User: The target is an acyl dehydratase from Actinomycetes.

Target sequence: MSDWWETAVGRSRTLYRTFSEADLTSYGALAGDTCPEGEVPEPLVAGLFSTLLGVHLPGRGTNYLKQALRPVSAARIGEELAATIEVVRVVPDKRLVYLATTCHGADGRTVAEGEALVLAGGIPTP

Starting minibinder: MKFKKLFAGPIKVTIDGKTVKSSSGQLWYNPKTEILLIITPDDNDAKLTAFKISEKEAEKIVENL

In silico complex, binder last:
């Protein structure tokens, strides 16, 4: 039986990211998107959660099953963003993990909030 | 018009012979620019890949995931 599941609820990880002018220039070249000057596009913020879940917690082998992410306020270039995930519920027999997802700006305001459901394929069943 | 998220989940998408694969990917689409944006995990960031495709093609891709 894996101890991972027994201690999973309450685990959290935060990814800090500051997007630069160069990052938004690269984004614009790919996306063809026009955003208000100095604002970080929603897909860049949403992408932080793919990395958190797929690299950090639960990590490699994780499949997104559902994502709900609601924009609350704009993130700005040069602002350190804090994207946090926290395990709120697990179903170990099915390798399911429910997480709260939030992104805060440098001043602590909410940039985005939501939820994720993932299949933790890289974590052995109990 | 903004990108809207079409899908979050396991992806294996091949467009014009290029394959993007991830267990924790996202697909976003902007119907004004006709750009499909694919987001995949990368160490401390995310990797973005873009294709210009019609909305019907993007919808079909999502249906097949």
């Amino acid at each position: 039986m894996s101890d991972w599941w027994e201690t999973a609820v309450g685990r959290s990880r935060t990814l800090y990211r500051t997007f630069s002018e160069a990052d938004l220039t690269s984004y614009g070249a790919l996306a063809g998107d026009t955003c208000p000057e100095g604002e970080v596009p929603e897909p860049l913020v949403a992408g932080l959660f793919s990395t958190l879940l797929g690299v950090h917690l639960p990590g490699r082998g994780t499949n997104y099953l559902k994502q709900a992410l609601r924009p609350v306020s704009a993130a700005r270039i040069g602002e350190e963003l804090a994207a946090t995930i926290e395990v709120v519920r697990v179903v170990p027999d099915k390798r399911l993990v429910y997480l709260a997802t939030t992104c805060h700006g440098a001043d602590g305001r909410t940039v985005a909030e939501g939820e994720a459901l993932v299949l933790a394929g890289g974590i052995p069943t109990p | 018009m903004k990108f809207k998220k079409l899908f979050a989940g396991p992806i294996k998408v091949t467009i014009d012979g290029k394959t993007v694969k991830s267990s924790s990917g996202q697909l976003w689409y902007n119907p004004k620019t006709e750009i499909l944006l694919i987001i995949t995990p990368d160490d401390n960031d995310a990797k973005l890949t873009a294709f210009k495709i019609s909305e019907k093609e993007a919808e079909k891709i999502v249906e097949n995931l």

Model: All structures and outcomes here are computed predictions, with no affinity measurements behind them.

User: What do Ala8Glu, Leu37Val and Ala46Asn do to the binder in the first trial?

Model: Together they rank far worse. In the starting design, Ala8 touches target Tyr64 and Gln67, Leu37 meets target Pro43, and the binder's Ala46 lies against target Gly47. The variant has no reliable placement. Larger polar groups may crowd the alanine sites, but no single substitution can be blamed.

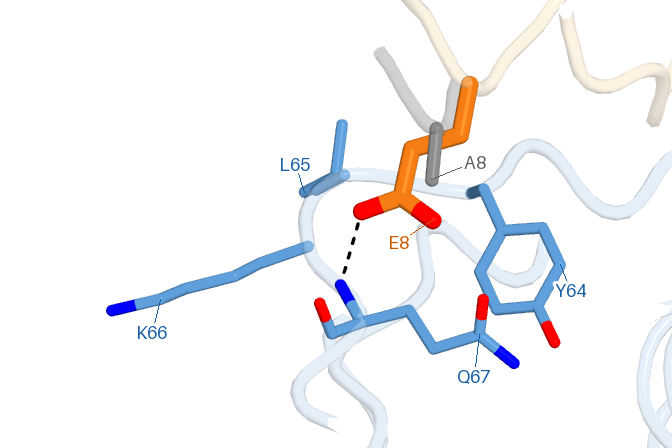
Ala8Glu near target Tyr64 and Gln67, with the old side chain gray, the new one orange and target residues blue. Only one of the repeated predictions is pictured each time, with dashes for its possible hydrogen bonds; the text follows the consensus of the predictions, so the two can differ.

User: What about Ile39Met, in strand 5?

Model: It is predicted to diminish binding. Methionine keeps isoleucine's contact with target Pro43 and also reaches target Ala46. However, binder Gln26 stops resting against that alanine, and the backbone of binder Ser24 loses its hydrogen bond to target Ser50. The longer chain may disturb its neighbors.

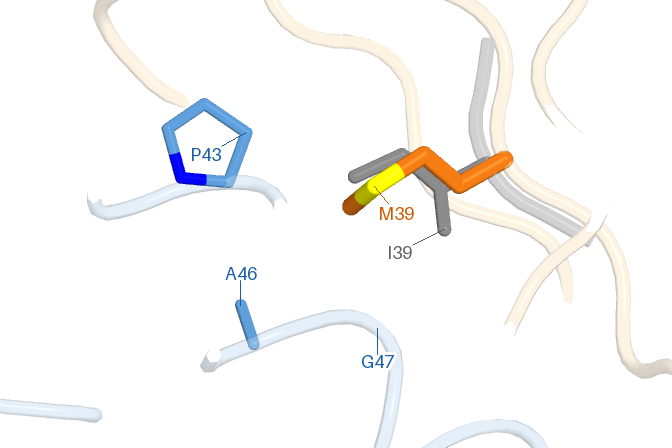
Ile39Met beside target Pro43, Ala46 and Gly47.

User: And Trp28Tyr, Pro41Val and Asp45Ile together?

Model: This trial ranks worse, and the binder cannot be placed with confidence. Trp28 originally covers target Glu42, Pro43 and Ala46, Pro41 meets target Ser50, and Asp45 forms a salt bridge with target Arg17. Isoleucine cannot supply that charge, though the other substitutions may also contribute.

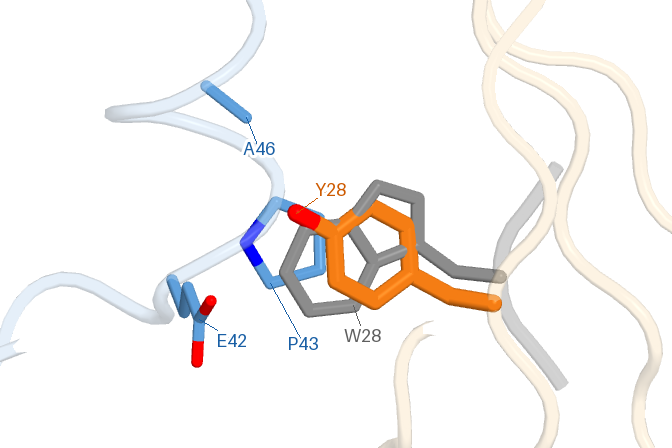
Trp28Tyr beside target Glu42, Pro43 and Ala46.

User: How does Leu48Tyr fare in strand 6?

Model: It is predicted to be harmful. The binder's leucine nestles against target Tyr27 and Leu44. Tyrosine still touches Leu44 and hydrogen-bonds to its backbone, but gives up Tyr27, suggesting that the new bond does not repay the lost hydrophobic fit.

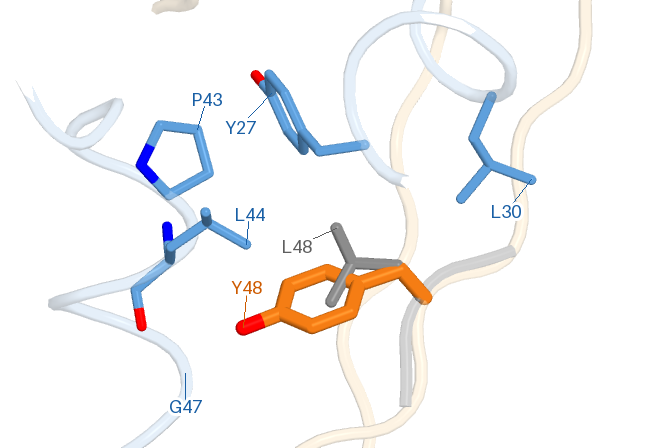
Leu48Tyr among target Tyr27, Leu30 and Leu44.

User: And Leu48Lys at the same position?

Model: That also ranks worse. Lysine likewise keeps target Leu44 and loses Tyr27, while binder Thr33 gains a hydrogen bond to the backbone of target Ala31. Both replacements suggest that this nonpolar patch prefers leucine's branched hydrocarbon. The starting design remains the parent sequence.

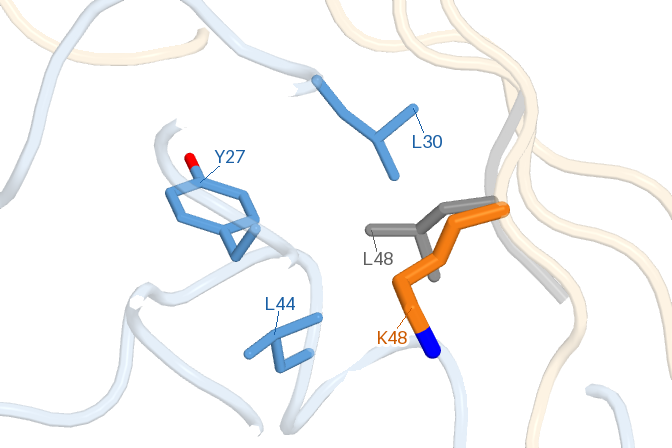
Leu48Lys near target Tyr27, Leu30 and Leu44.

User: What happens with Lys5Met, in strand 1?

Model: It is predicted to boost binding, and it enters the parent sequence. Lysine hydrogen-bonds to target Gln67, including its backbone. Methionine gives up that bonding but still lies against Gln67, and binder Gln26 gains contact with target Tyr64. Perhaps an uncharged chain of similar length is easier to shield from water.

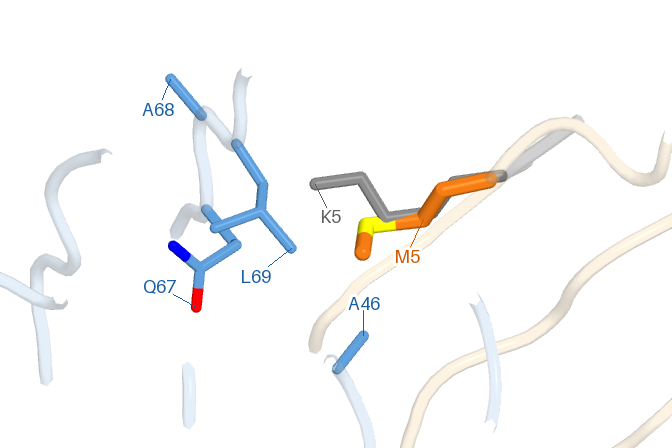
Lys5Met beside target Gln67, Ala68 and Leu69.

User: What does Pro41Ser do at the end of strand 5?

Model: It is predicted to destabilize the complex greatly. In the parent sequence, proline rests against target Ser50 and Thr51. Serine hydrogen-bonds to the Ser50 backbone but leaves Thr51. Binder Asp42 also loses its backbone hydrogen bond to Thr51, and binder Asp45 its salt bridge with target Arg17. Proline's rigid ring may hold this stretch in position.

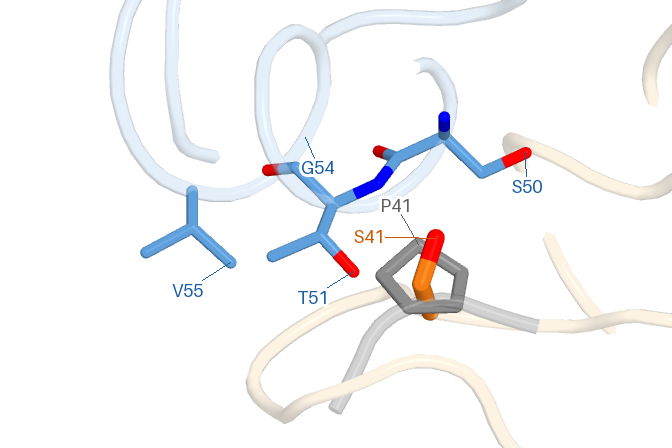
Pro41Ser near target Ser50, Thr51 and Val55.

User: How about Ala8Gly, Ser23Gly and Ile35Leu?

Model: The combination ranks worse. Gly8 trades alanine's contact with target Tyr64 for a backbone hydrogen bond with target Gln67, while Leu35 touches target Ala31 as isoleucine does. Gly23 loses serine's hold on target Thr62, Asn63 and Tyr64, including backbone pairing with Tyr64. That loss is a plausible cause, though it is not isolated.

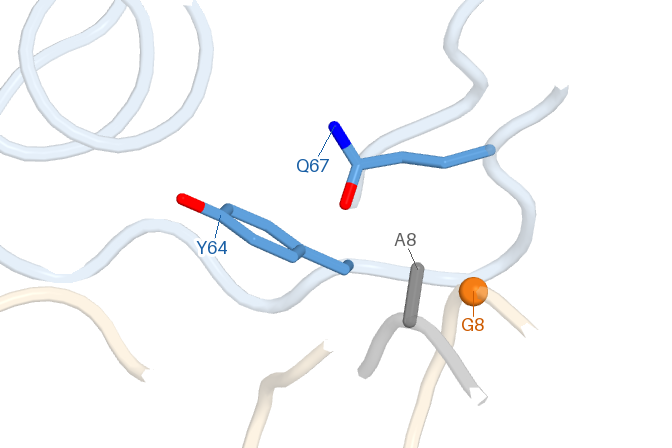
Ala8Gly beside target Tyr64 and Gln67.

User: What if Ser23His, Trp28Tyr and Ile35Phe are combined?

Model: They are predicted to be very harmful, leaving no dependable model of the complex. Rings replace the small serine beside target Asn63 and the isoleucine against target Ala31, while the aromatic group over target Pro43 shrinks. Poor fit is conceivable at any of these sites.

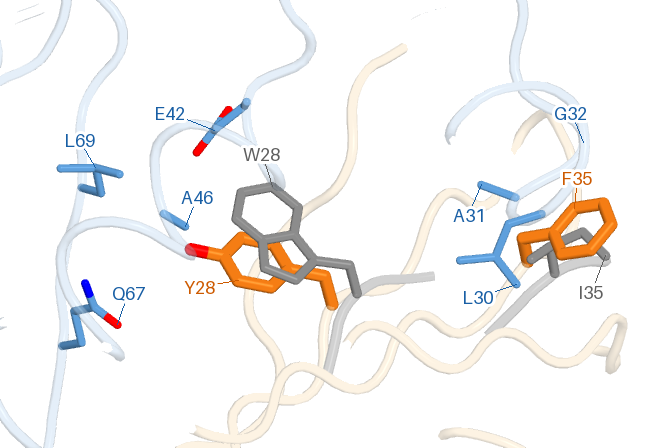
Trp28Tyr and Ile35Phe with target residues including Ala31, Glu42 and Ala46.

User: And Leu37Tyr with the loop substitutions Asp43Pro and Asn44Glu?

Model: These rank far worse, and the binder shifts on the target. Tyr37 leaves leucine's partner, target Pro43, and hydrogen-bonds to the backbone of target Ala29 and Leu30. The binder's new Pro43 only grazes target Val55, losing aspartate's backbone hydrogen bond to target His56. Glu44 makes no lasting contact where asparagine was already marginal. The shift could reflect tyrosine's bulk or the altered loop.

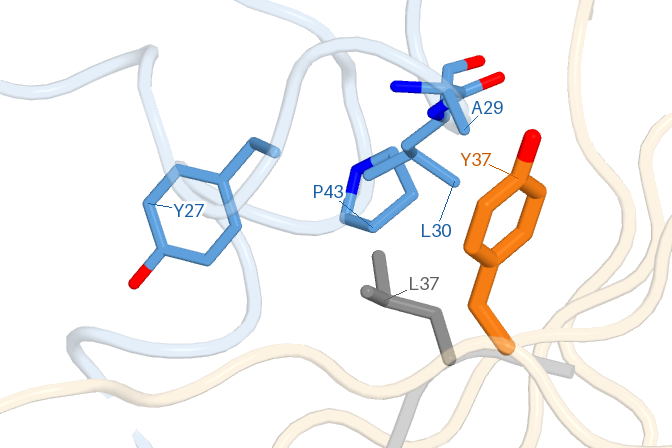
Leu37Tyr near target Tyr27, Ala29, Leu30 and Pro43.

User: How does Pro41Tyr do alone?

Model: Predicted binding diminishes sharply, and no trustworthy placement emerges. Tyrosine removes proline's backbone constraint and may be too large for the space against target Ser50 and Thr51. Together with the serine result, this suggests a need for a compact, rigid residue.

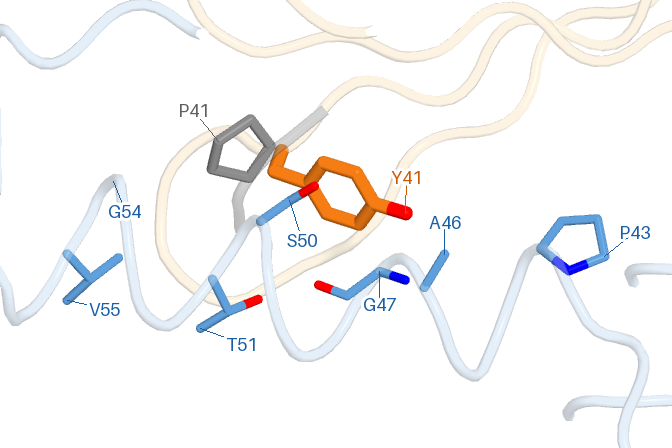
Pro41Tyr near target Gly47, Ser50 and Thr51.

User: What about Ala8Thr?

Model: It ranks far worse. Threonine touches target Gln67 instead of Tyr64, while binder Met5 loses Gln67 and binder Gln26 loses Tyr64. A branched side chain seems to unsettle the neighboring contacts that alanine's methyl group allows.

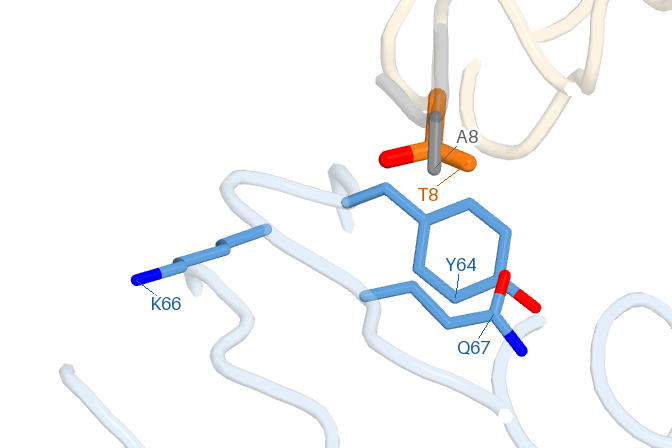
Ala8Thr beside target Tyr64, Lys66 and Gln67.

User: What comes of Ser24Asp, Trp28Tyr and Asn44Asp?

Model: The set is predicted to destabilize the complex severely, and the binder's position becomes uncertain. Ser24 sits against target Tyr64 and hydrogen-bonds to target Ser50 and the Thr62 backbone, a snug site that may not tolerate a charge. Asn44 is peripheral. Trp28Tyr again comes with other substitutions, so its own effect is unknown.

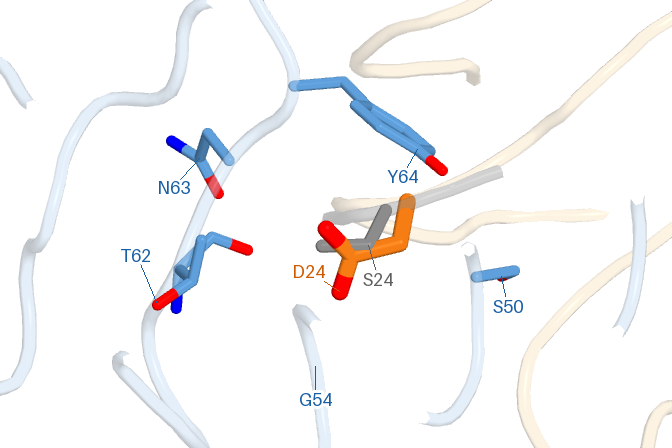
Ser24Asp among target Ser50, Thr62 and Tyr64.

User: And Ile11Val, in strand 2?

Model: It ranks better and joins Met5 in the parent sequence. Neither isoleucine nor the slightly smaller valine makes persistent contact with the target, so the contacts do not explain the gain.

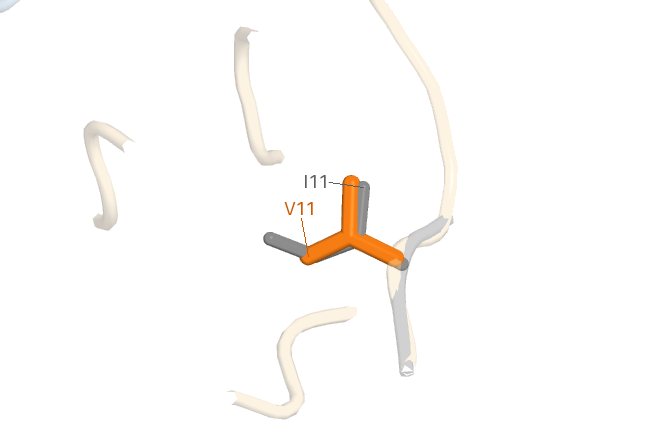
Ile11Val, with no target residue close enough to be drawn.

User: What does Asp45Pro do in strand 6?

Model: It is predicted to be strongly harmful. Proline still touches target Arg17, but loses aspartate's salt bridge to it and the backbone hydrogen bond to target Thr51. Binder Gln26 also switches its hydrogen bond from target Ser50 to Tyr64. Proline has neither a charge nor a backbone NH, and either absence could matter.

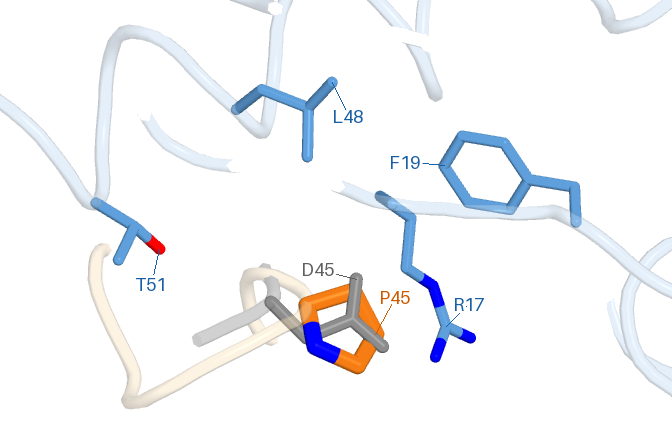
Asp45Pro near target Arg17 and Thr51.

User: How do Ser24Ala, Asp43Glu and Thr49Tyr fare?

Model: Together they are predicted to stabilize the complex, and all are kept. Ala24 loses serine's hydrogen bond to target Thr62, but retains the backbone bond to target Ser50 and the contact with Tyr64. Where Asp43 only brushes the target in the parent sequence, the longer Glu43 forms a salt bridge with target Arg60, and its backbone hydrogen-bonds to target His56. Tyr49 skims target Leu30, whereas threonine has no steady contact. Binder Leu37 and Leu48 also gain target Ala31 and Leu30, respectively. The salt bridge may help, but no substitution is tested alone.

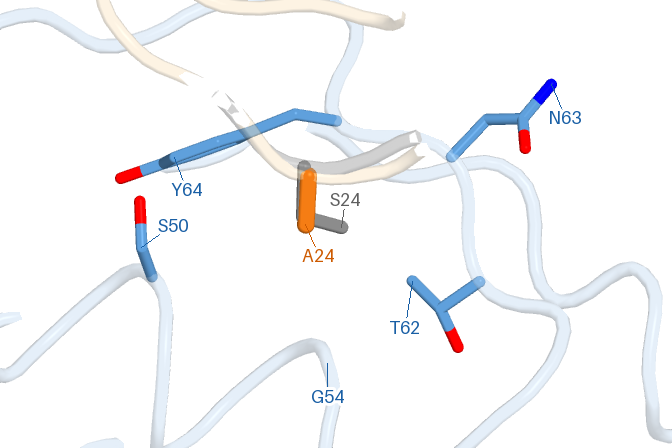
Ser24Ala among target Ser50, Thr62 and Tyr64.

User: Which design is best overall, and what does this target want from a binder?

Model: The best carries Lys5Met, Ile11Val, Ser24Ala, Asp43Glu and Thr49Tyr. It ranks far better than the start and has a confidently predicted interface.

Final sequence: MKFKMLFAGPVKVTIDGKTVKSSAGQLWYNPKTEILLIITPDENDAKLYAFKISEKEAEKIVENL

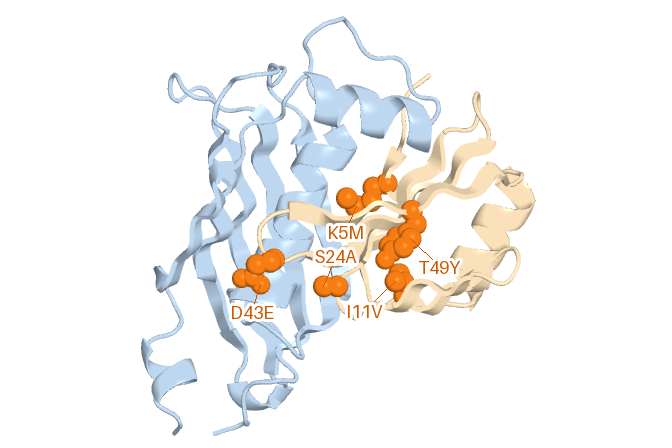
The whole final complex, with the target pale blue, the binder pale orange and side chains that differ from the start as orange spheres.

The predictions favor a hydrophobic binder face, built from Phe3, Trp28, Ile35, Leu37, Ile39 and Leu48, over target Tyr27, Leu30, Ala31, Pro43 and Leu44. Shape appears to matter, since isoleucine outranks methionine at 39 and leucine outranks tyrosine and lysine at 48.

Along target Thr62 to Gln67, they favor small binder residues, with Ala8, Ser23 and alanine or serine at 24, plus uncharged Met5. Binder Gln26 hydrogen-bonds to target Ser50 and the Ala46 backbone, and rigid Pro41 fits against target Ser50 and Thr51. Acidic side chains at binder positions 45 and 43 pair with target Arg17 and Arg60, though the evidence for Glu43 comes only from a combined trial.

The predictions argue most clearly against branching at binder position 8, replacing Pro41 and putting proline at 45. They also discourage trading a close nonpolar fit for an extra hydrogen bond.